The starting design is an antibody Fv whose VH and VL meet the target, the UPF0102 protein HY58_16290 from Flavihumibacter, across a patch of loops and strands.

Target: MRIHLDTGRSGEKLAAEWLSQRGYTILACNWKYGRKEIDIIASLDNILHFIEVKTRRGHGFGMPEEQVTRKKLKNIKTAAEAYLETFPQWRRVQFDIVSIIYAPGGHNIQLLEDIS

Starting design: VH: QVQLVQSGAEVKKPGASVKVSCKASGYTFTDYAIVWVRQAPGQGLEWMGDLYLKRGKAFYSENFKGRVTMTRDTSTSTVYMELSSLRSEDTAVYYCARLVNEYNYLDHWGQGTLVTVSS VL: DIQMTQSPSSLSASVGDRVTITCQASQDINNYLSWYQQKPGKAPKLLIYYANNLEDGVPSRFSGSGSGQDYTLTISSLQPEDFATYYCLQNSPRTMTFGQGTKLEIK

Predicted structure:
């Protein structure tokens, strides 16, 4: 079976399925509040996870990890505040990255937990 | 039937550490977080931290300034709270309690463990 | 952090009296408040969760009310076994804060 692996939303669907297989309950995908977006909102162990999905093909140049992480974390935290105003029952939250690296023979998925 | 059974009373000197255990039974151990609360003699209740048991993630009160560590052993259904650099004001009864995530309340409590810190 | 102000700090009452105890939060806690009873030498016991839900096995003379920042525990007809210390707990995100406690003594 051949599936187009490089669509704009295929990485987020793959991440959600991968997380679900690892016991996460997927609560929302592409959650929007105004111009802000969270790629995946999920729960595990009664902790709410706000997840950024990053996809790359093979070799890529990255910005300094510290700078990229700081900016993305601020944006995710701002959107998360809006989510938590609507769903205030969540006592504990965590911010994570799912990294997907596509290669000719498949893909590699890595979870980077607790990037706050 | 839900039970939380804590280890016995301890007497410690200032500067020492204490490790209190809390053994859970009557439910699926990892489905609920465990909260630690203490009560000094004649005082109210003070939250110390909570431990989420599937991955062992803990959240601590700022009041303990990194002196507290919470861990679990899933094979024995037991959680531990260790408090280091003990001071006389750490004399208290220490409770573990089960956290119900829906509406965030403490439905079952251990019997308490008296820790006395004296010279 | 959310501050909880519980009042009164103590009160004396007779068997049969109606008793009220209040907790005020420094901000809206969206009914994430629970009430506990503690007798000397014993662990606290849950009475009420989510502001007004009676825990199984707790006598119906206990009730909770309130919303937003202001919450009340009521004992409709005080019994001898109700002399204890009562605590509220707010447990909305990030921290847990107990009220200071209300000691209820027999007259």
């Amino acid at each position: 079976m051949r599936i187009h692996l490089d669509t704009g939303r295929s990485g987020e669907k793959l991440a959600a399925e991968w997380l679900s297989q690892r016991g996460y309950t997927i609560l929302a995908c592409n959650w929007k509040y105004g111009r802000k977006e969270i790629d995946i909102i999920a729960s595990l162990d009664n902790i709410l996870h706000f997840i950024e999905v990053k996809t790359r093909r093979g070799h890529g140049f990255g910005m300094p990890e510290e700078q990229v992480t700081r900016k993305k974390l601020k944006n995710i935290k701002t959107a998360a505040e809006a989510y938590l105003e609507t769903f205030p029952q969540w006592r504990r939250v965590q911010f994570d990255i799912v990294s997907i690296i596509y290669a000719p023979g498949g893909h590699n998925i890595q979870l980077l937990e607790d990037i706050s | 039937q839900v039970q939380l059974v804590q280890s016995g009373a301890e007497v410690k000197k200032p500067g020492a550490s204490v490790k209190v255990s809390c053994k859970a039974s009557g439910y699926t151990f990892t489905d609920y977080a465990i909260v630690w609360v203490r009560q000094a003699p004649g005082q109210g209740l003070e939250w110390m931290g909570d431990l989420y048991l599937k991955r062992g993630k803990a959240f601590y009160s700022e009041n303990f300034k990194g002196r507290v560590t919470m861990t679990r052993d899933t094979s024995t259904s037991t959680v531990y709270m260790e408090l280091s650099s003990l001071r006389s004001e750490d004399t208290a009864v220490y409770y573990c309690a089960r956290l119900v995530n829906e509406y965030n309340y403490l439905d079952h409590w251990g019997q308490g463990t008296l820790v006395t810190v004296s010279s | 952090d959310i501050q909880m102000t519980q009042s009164p700090s103590s009160l004396s009452a007779s068997v049969g009296d109606r008793v009220t105890i209040t907790c005020q939060a420094s901000q809206d806690i969206n009914n994430y408040l629970s009430w506990y009873q503690q007798k000397p030498g014993k662990a606290p016991k849950l009475l009420i969760y989510y502001a007004n839900n009676l825990e199984d096995g707790v006598p119906s003379r206990f009730s909770g009310s309130g919303s937003g920042q202001d919450y009340t525990l009521t004992i409709s007809s005080l019994q001898p076994e109700d002399f204890a210390t009562y605590y509220c707990l707010q447990n909305s995100p990030r921290t847990m804060t107990f009220g200071q406690g209300t000691k209820l003594e027999i007259k």

Numbering is sequential along each chain; binder residues carry VH or VL, and all others are the target's. In CDR-H2, VH D50 forms salt bridges with R91 and R92, VH Y52 and VH F59 lie against I47 and R92, and VH R55 and VH K57 pair with E113 and D114. CDR-H3 touches N46 and R91, VL Y32 rests on Q89, and VL R94 hydrogen-bonds through the backbone to R91 and R92. The structures and the direction of every binding change are computed, with no measurement to confirm them. Each step mutates the baseline, the best design so far.

VH L99F, in CDR-H3, has a neutral predicted influence on binding. The leucine only grazes R91, whereas the ring packs against it, and VL T95 gains a backbone hydrogen bond there. But VH N104 loses its contact with R91, so the changes may cancel. The leucine stays.

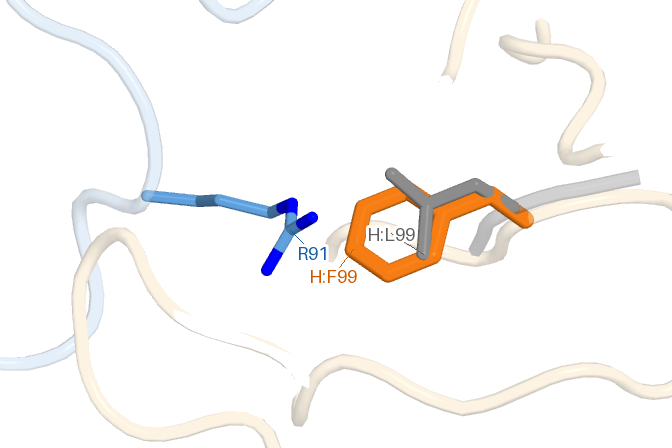
VH L99F beside target R91, with the old side chain gray, the new one orange and the target blue. Each close-up shows one of several predicted models, with close polar atoms joined by dashes; the text counts only contacts that most of the models share.

The VL N30F variant, in CDR-L1, is predicted to perform on par with the baseline. The ring settles on P88, which the asparagine only brushed. This peripheral contact seems to add little, and the mutation is left behind.

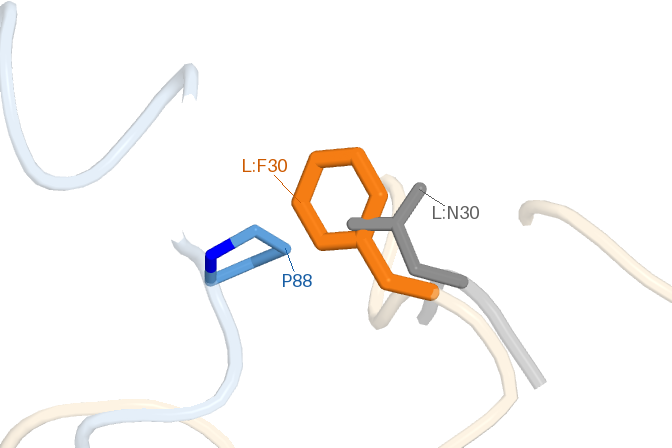
VL N30F beside target P88.

With VH F59E, predicted recognition of the target deteriorates sharply. The phenylalanine covers I47 and R92; with glutamate, the complex cannot be placed reliably. A charge that might suit R92 is probably no substitute for a broad nonpolar surface against I47.

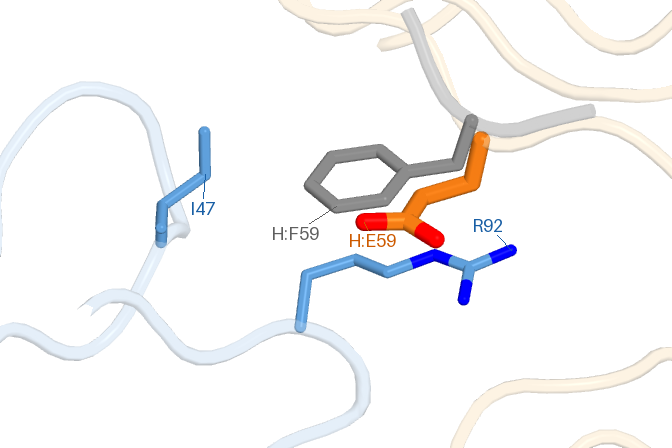
VH F59E laid onto the earlier pose, with target I47 and R92.

VL P93Y, in CDR-L3, likely wins on predicted binding and becomes the baseline. The proline skims P88, W90 and R91; the tyrosine is just as loosely engaged, near L84, W90, R91 and R92. VL N30 now packs on P88, while VL R94 loses its backbone hydrogen bond with R91. Removing proline may let the loop resettle, but the contacts do not clearly explain the gain.

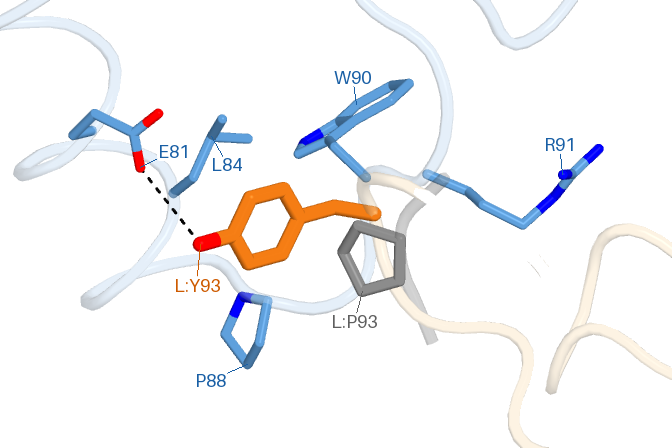
VL P93Y with target E81, L84, P88, W90 and R91.

For VH N104R, in CDR-H3, predicted affinity falls steeply. The asparagine lies against R91, and the variant yields no trustworthy arrangement. Putting a long, positive side chain beside a target arginine plausibly causes both repulsion and crowding.

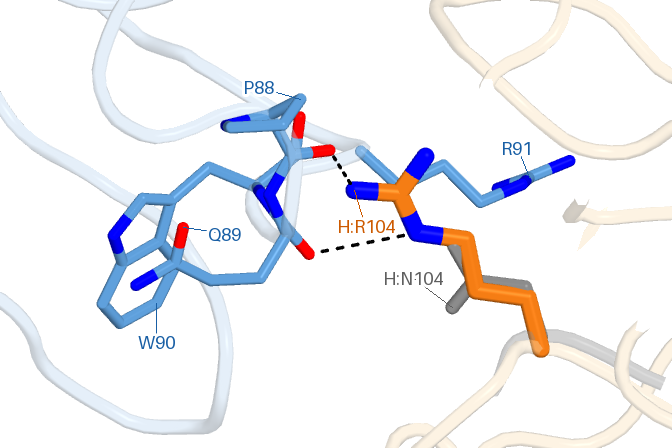
VH N104R with target P88, Q89, W90 and R91.

VH D50S strongly disfavors binding in the prediction. The aspartate bridges R91 and R92, and with serine the binding mode becomes uncertain. A small hydroxyl can hydrogen-bond but cannot balance the arginines' charge, which is probably what this position must do.

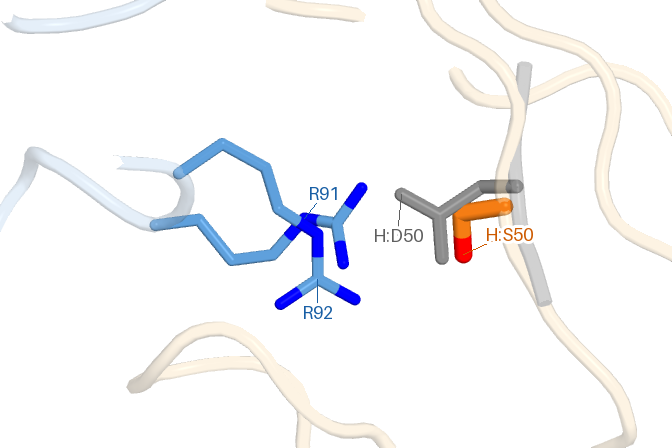
VH D50S laid onto the earlier pose, with target R91 and R92.

The VH K57R variant is expected to perform about as well as the baseline. Arginine keeps the lysine's packing on I47 and its salt bridge with D114, and adds a hydrogen bond to Q94. Either long, basic side chain appears to serve, and lysine remains.

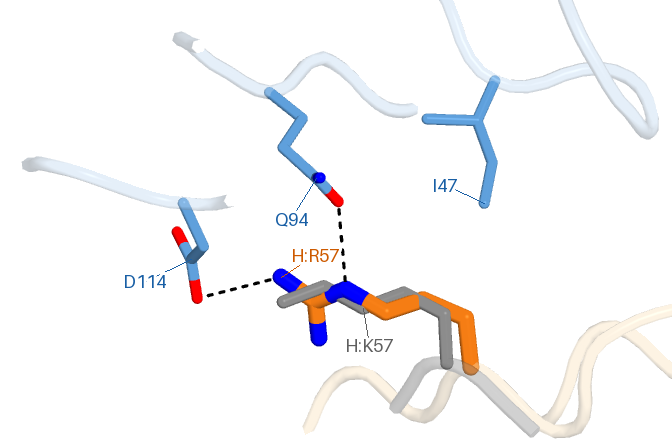
VH K57R with target I47, Q94 and D114.

With VL Y32S, modelled recognition deteriorates. In the baseline this CDR-L1 tyrosine lies across P88 and Q89, while serine makes no lasting contact. It is presumably too short to reach that loop.

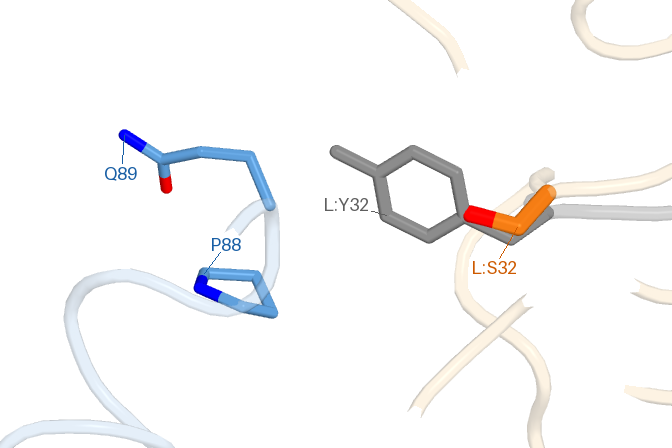
VL Y32S with target P88 and Q89.

VH N101T, in CDR-H3, likely loses on predicted binding. Threonine packs on N46 just as asparagine does, and VL R94 even recovers its backbone hydrogen bond with R91. These contacts leave the loss unexplained.

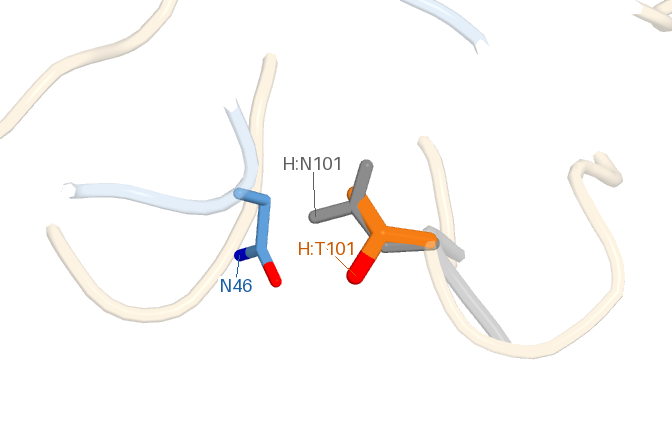
VH N101T beside target N46.

For VH L99Y, computed affinity falls. Like the earlier phenylalanine, the tyrosine packs on R91 where leucine hardly reaches, and VH N104 loses its contact there. This time the baseline's hydrogen bond from VH Y52 to R91 goes too. The added hydroxyl may disturb a crowded site, although the two rings were tried on different baselines.

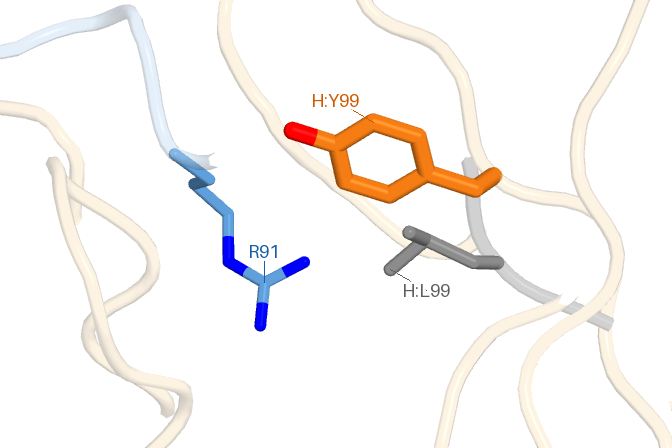
VH L99Y beside target R91.

VH F59P is predicted to disfavor binding heavily. The ring that covers I47 and R92 is gone, and no dependable model of the complex emerges. Proline may also strain the backbone, but the similar result with glutamate points to the missing ring as the common cause.

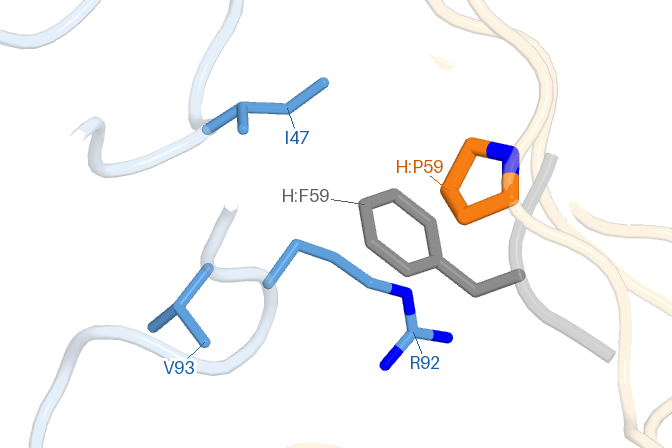
VH F59P with target I47, R92 and V93.

The VL M96E variant, in CDR-L3, is predicted to outperform the baseline and is carried forward. Methionine makes only glancing contact with R91, whereas glutamate forms salt bridges with R91 and R92. VH Y52 also gains packing on N46, and VH L99 on R91. The arginines seem to welcome negative charge beyond what VH D50 supplies.

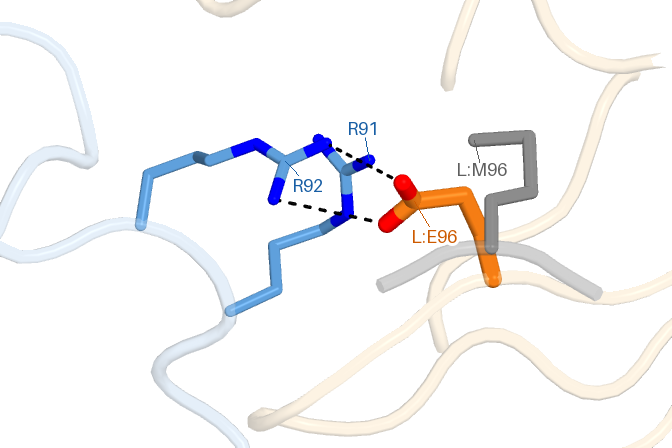
VL M96E with target R91 and R92.

With VL N91D, also in CDR-L3, predicted recognition improves, and the mutation is kept. The asparagine packs on R91 and hydrogen-bonds to it; aspartate keeps the packing and turns that bond into a salt bridge. VL R94 also comes to rest on L84. Since the two side chains have nearly the same shape, charge is the probable source of the gain.

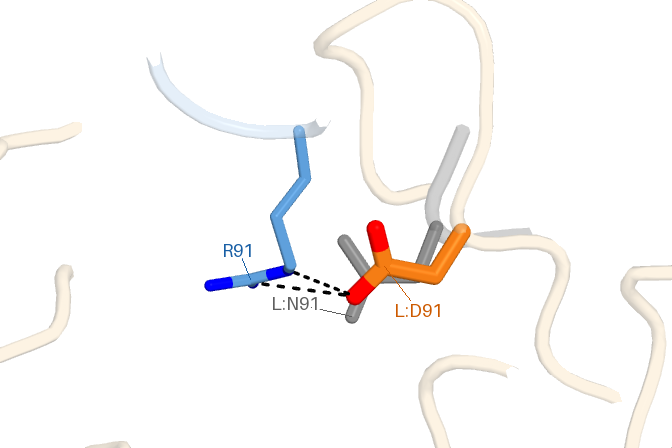
VL N91D beside target R91.

VH N104R, tried again on this more acidic baseline, likely loses on computed binding. The asparagine now hydrogen-bonds to the backbone of Q89; the arginine instead presses on R91, with its charge close to R91 and R92. Contacts of VH W47 with R92, VL Y32 with Q89 and VL Y93 with the P88 backbone disappear. The new acids may soften the repulsion, as the loss is smaller than before.

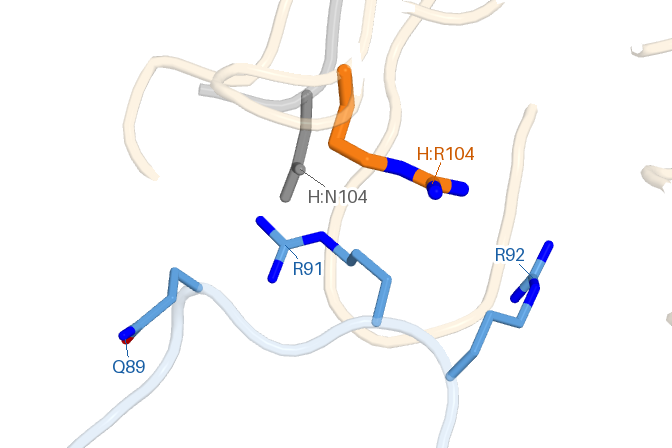
VH N104R with target Q89, R91 and R92.

For VL E96D, predicted affinity rises, and the variant becomes the baseline. The shorter acid keeps the salt bridges with R91 and R92. VL Y93 now packs on L84 and R91, and VL R94 pairs with E85. In exchange, VH N104 and VL Y93 lose their hydrogen bonds to the Q89 and P88 backbone, and VL D91 its packing on R91. The shorter reach may seat CDR-L3 better against the target helix.

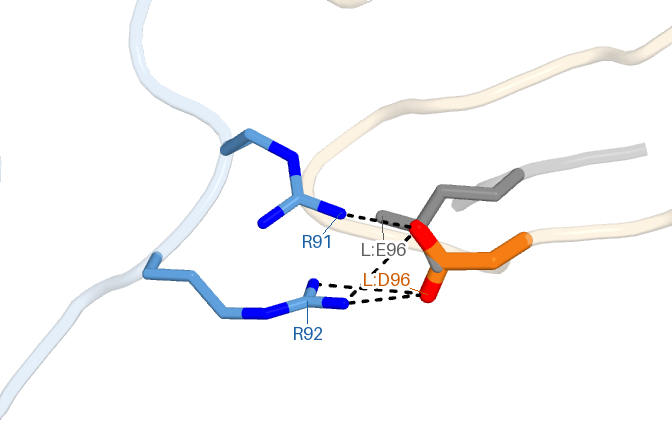
VL E96D with target R91 and R92.

VL Y93H has an essentially neutral effect on predicted binding. Histidine packs on L84 and R91 as tyrosine does; VL D91 regains packing on R91, while VH W47 loses it on R92. Either ring seems adequate, and tyrosine stays.

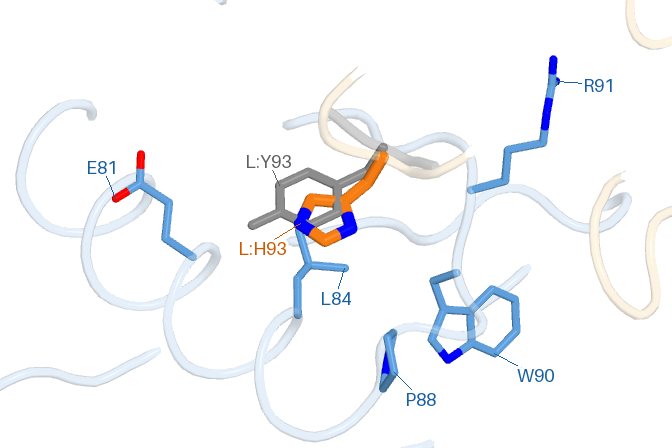
VL Y93H with target E81, L84, P88, W90 and R91.

The VH D50T variant is predicted to perform far worse than the baseline. Threonine, like serine, removes the carboxylate that pairs with R91 and R92, and again the complex cannot be modelled with confidence. The acids added in VL apparently cannot stand in for this one.

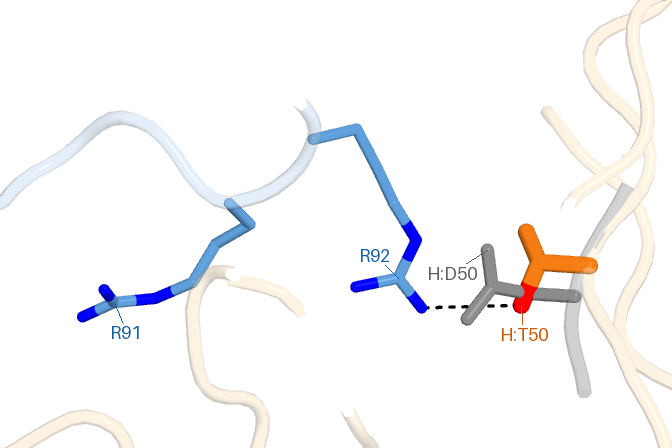
VH D50T with target R91 and R92.

The best design overall carries VL N91D, VL P93Y and VL M96D, the last reached by way of glutamate, with VH unchanged. It is predicted to bind far better than the start, and its interface is modelled with confidence.

Final design: VH: QVQLVQSGAEVKKPGASVKVSCKASGYTFTDYAIVWVRQAPGQGLEWMGDLYLKRGKAFYSENFKGRVTMTRDTSTSTVYMELSSLRSEDTAVYYCARLVNEYNYLDHWGQGTLVTVSS VL: DIQMTQSPSSLSASVGDRVTITCQASQDINNYLSWYQQKPGKAPKLLIYYANNLEDGVPSRFSGSGSGQDYTLTISSLQPEDFATYYCLQDSYRTDTFGQGTKLEIK

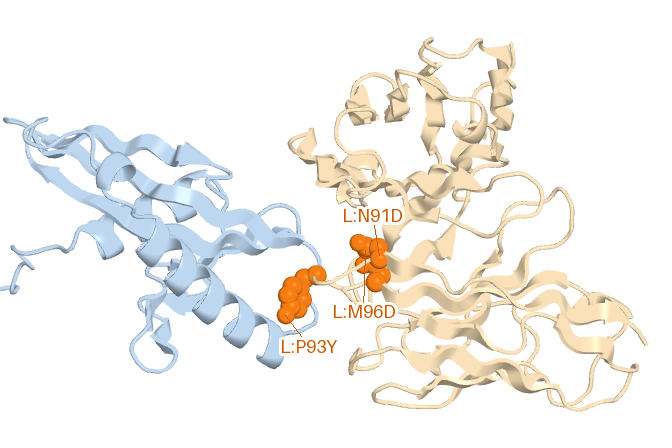
The final complex, with the target pale blue, the binder pale orange and the side chains that differ from the start as orange spheres.

Above all, the predictions favor acidic side chains around target R91 and R92: aspartate at VH 50, aspartate at VL 91, and an acid at VL 96, where aspartate does better than glutamate. They also favor rings on the neighboring surfaces: phenylalanine at VH 59 over I47 and R92, tyrosine at VL 32 over P88 and Q89, and tyrosine or histidine at VL 93 against L84 and R91. Positive charge sits opposite the target's acids, with lysine or arginine at VH 57 facing D114, and the untested VH R55 and VL R94 facing E113 and E85.

The predictions argue against neutralizing VH D50, removing the rings at VH 59 or VL 32, putting arginine at VH 104 beside the target's arginines, and replacing VH N101 with threonine. Extra bulk alone earns nothing: phenylalanine at VH 99 or VL 30 adds contact without improving predicted binding, and tyrosine at VH 99 weakens it.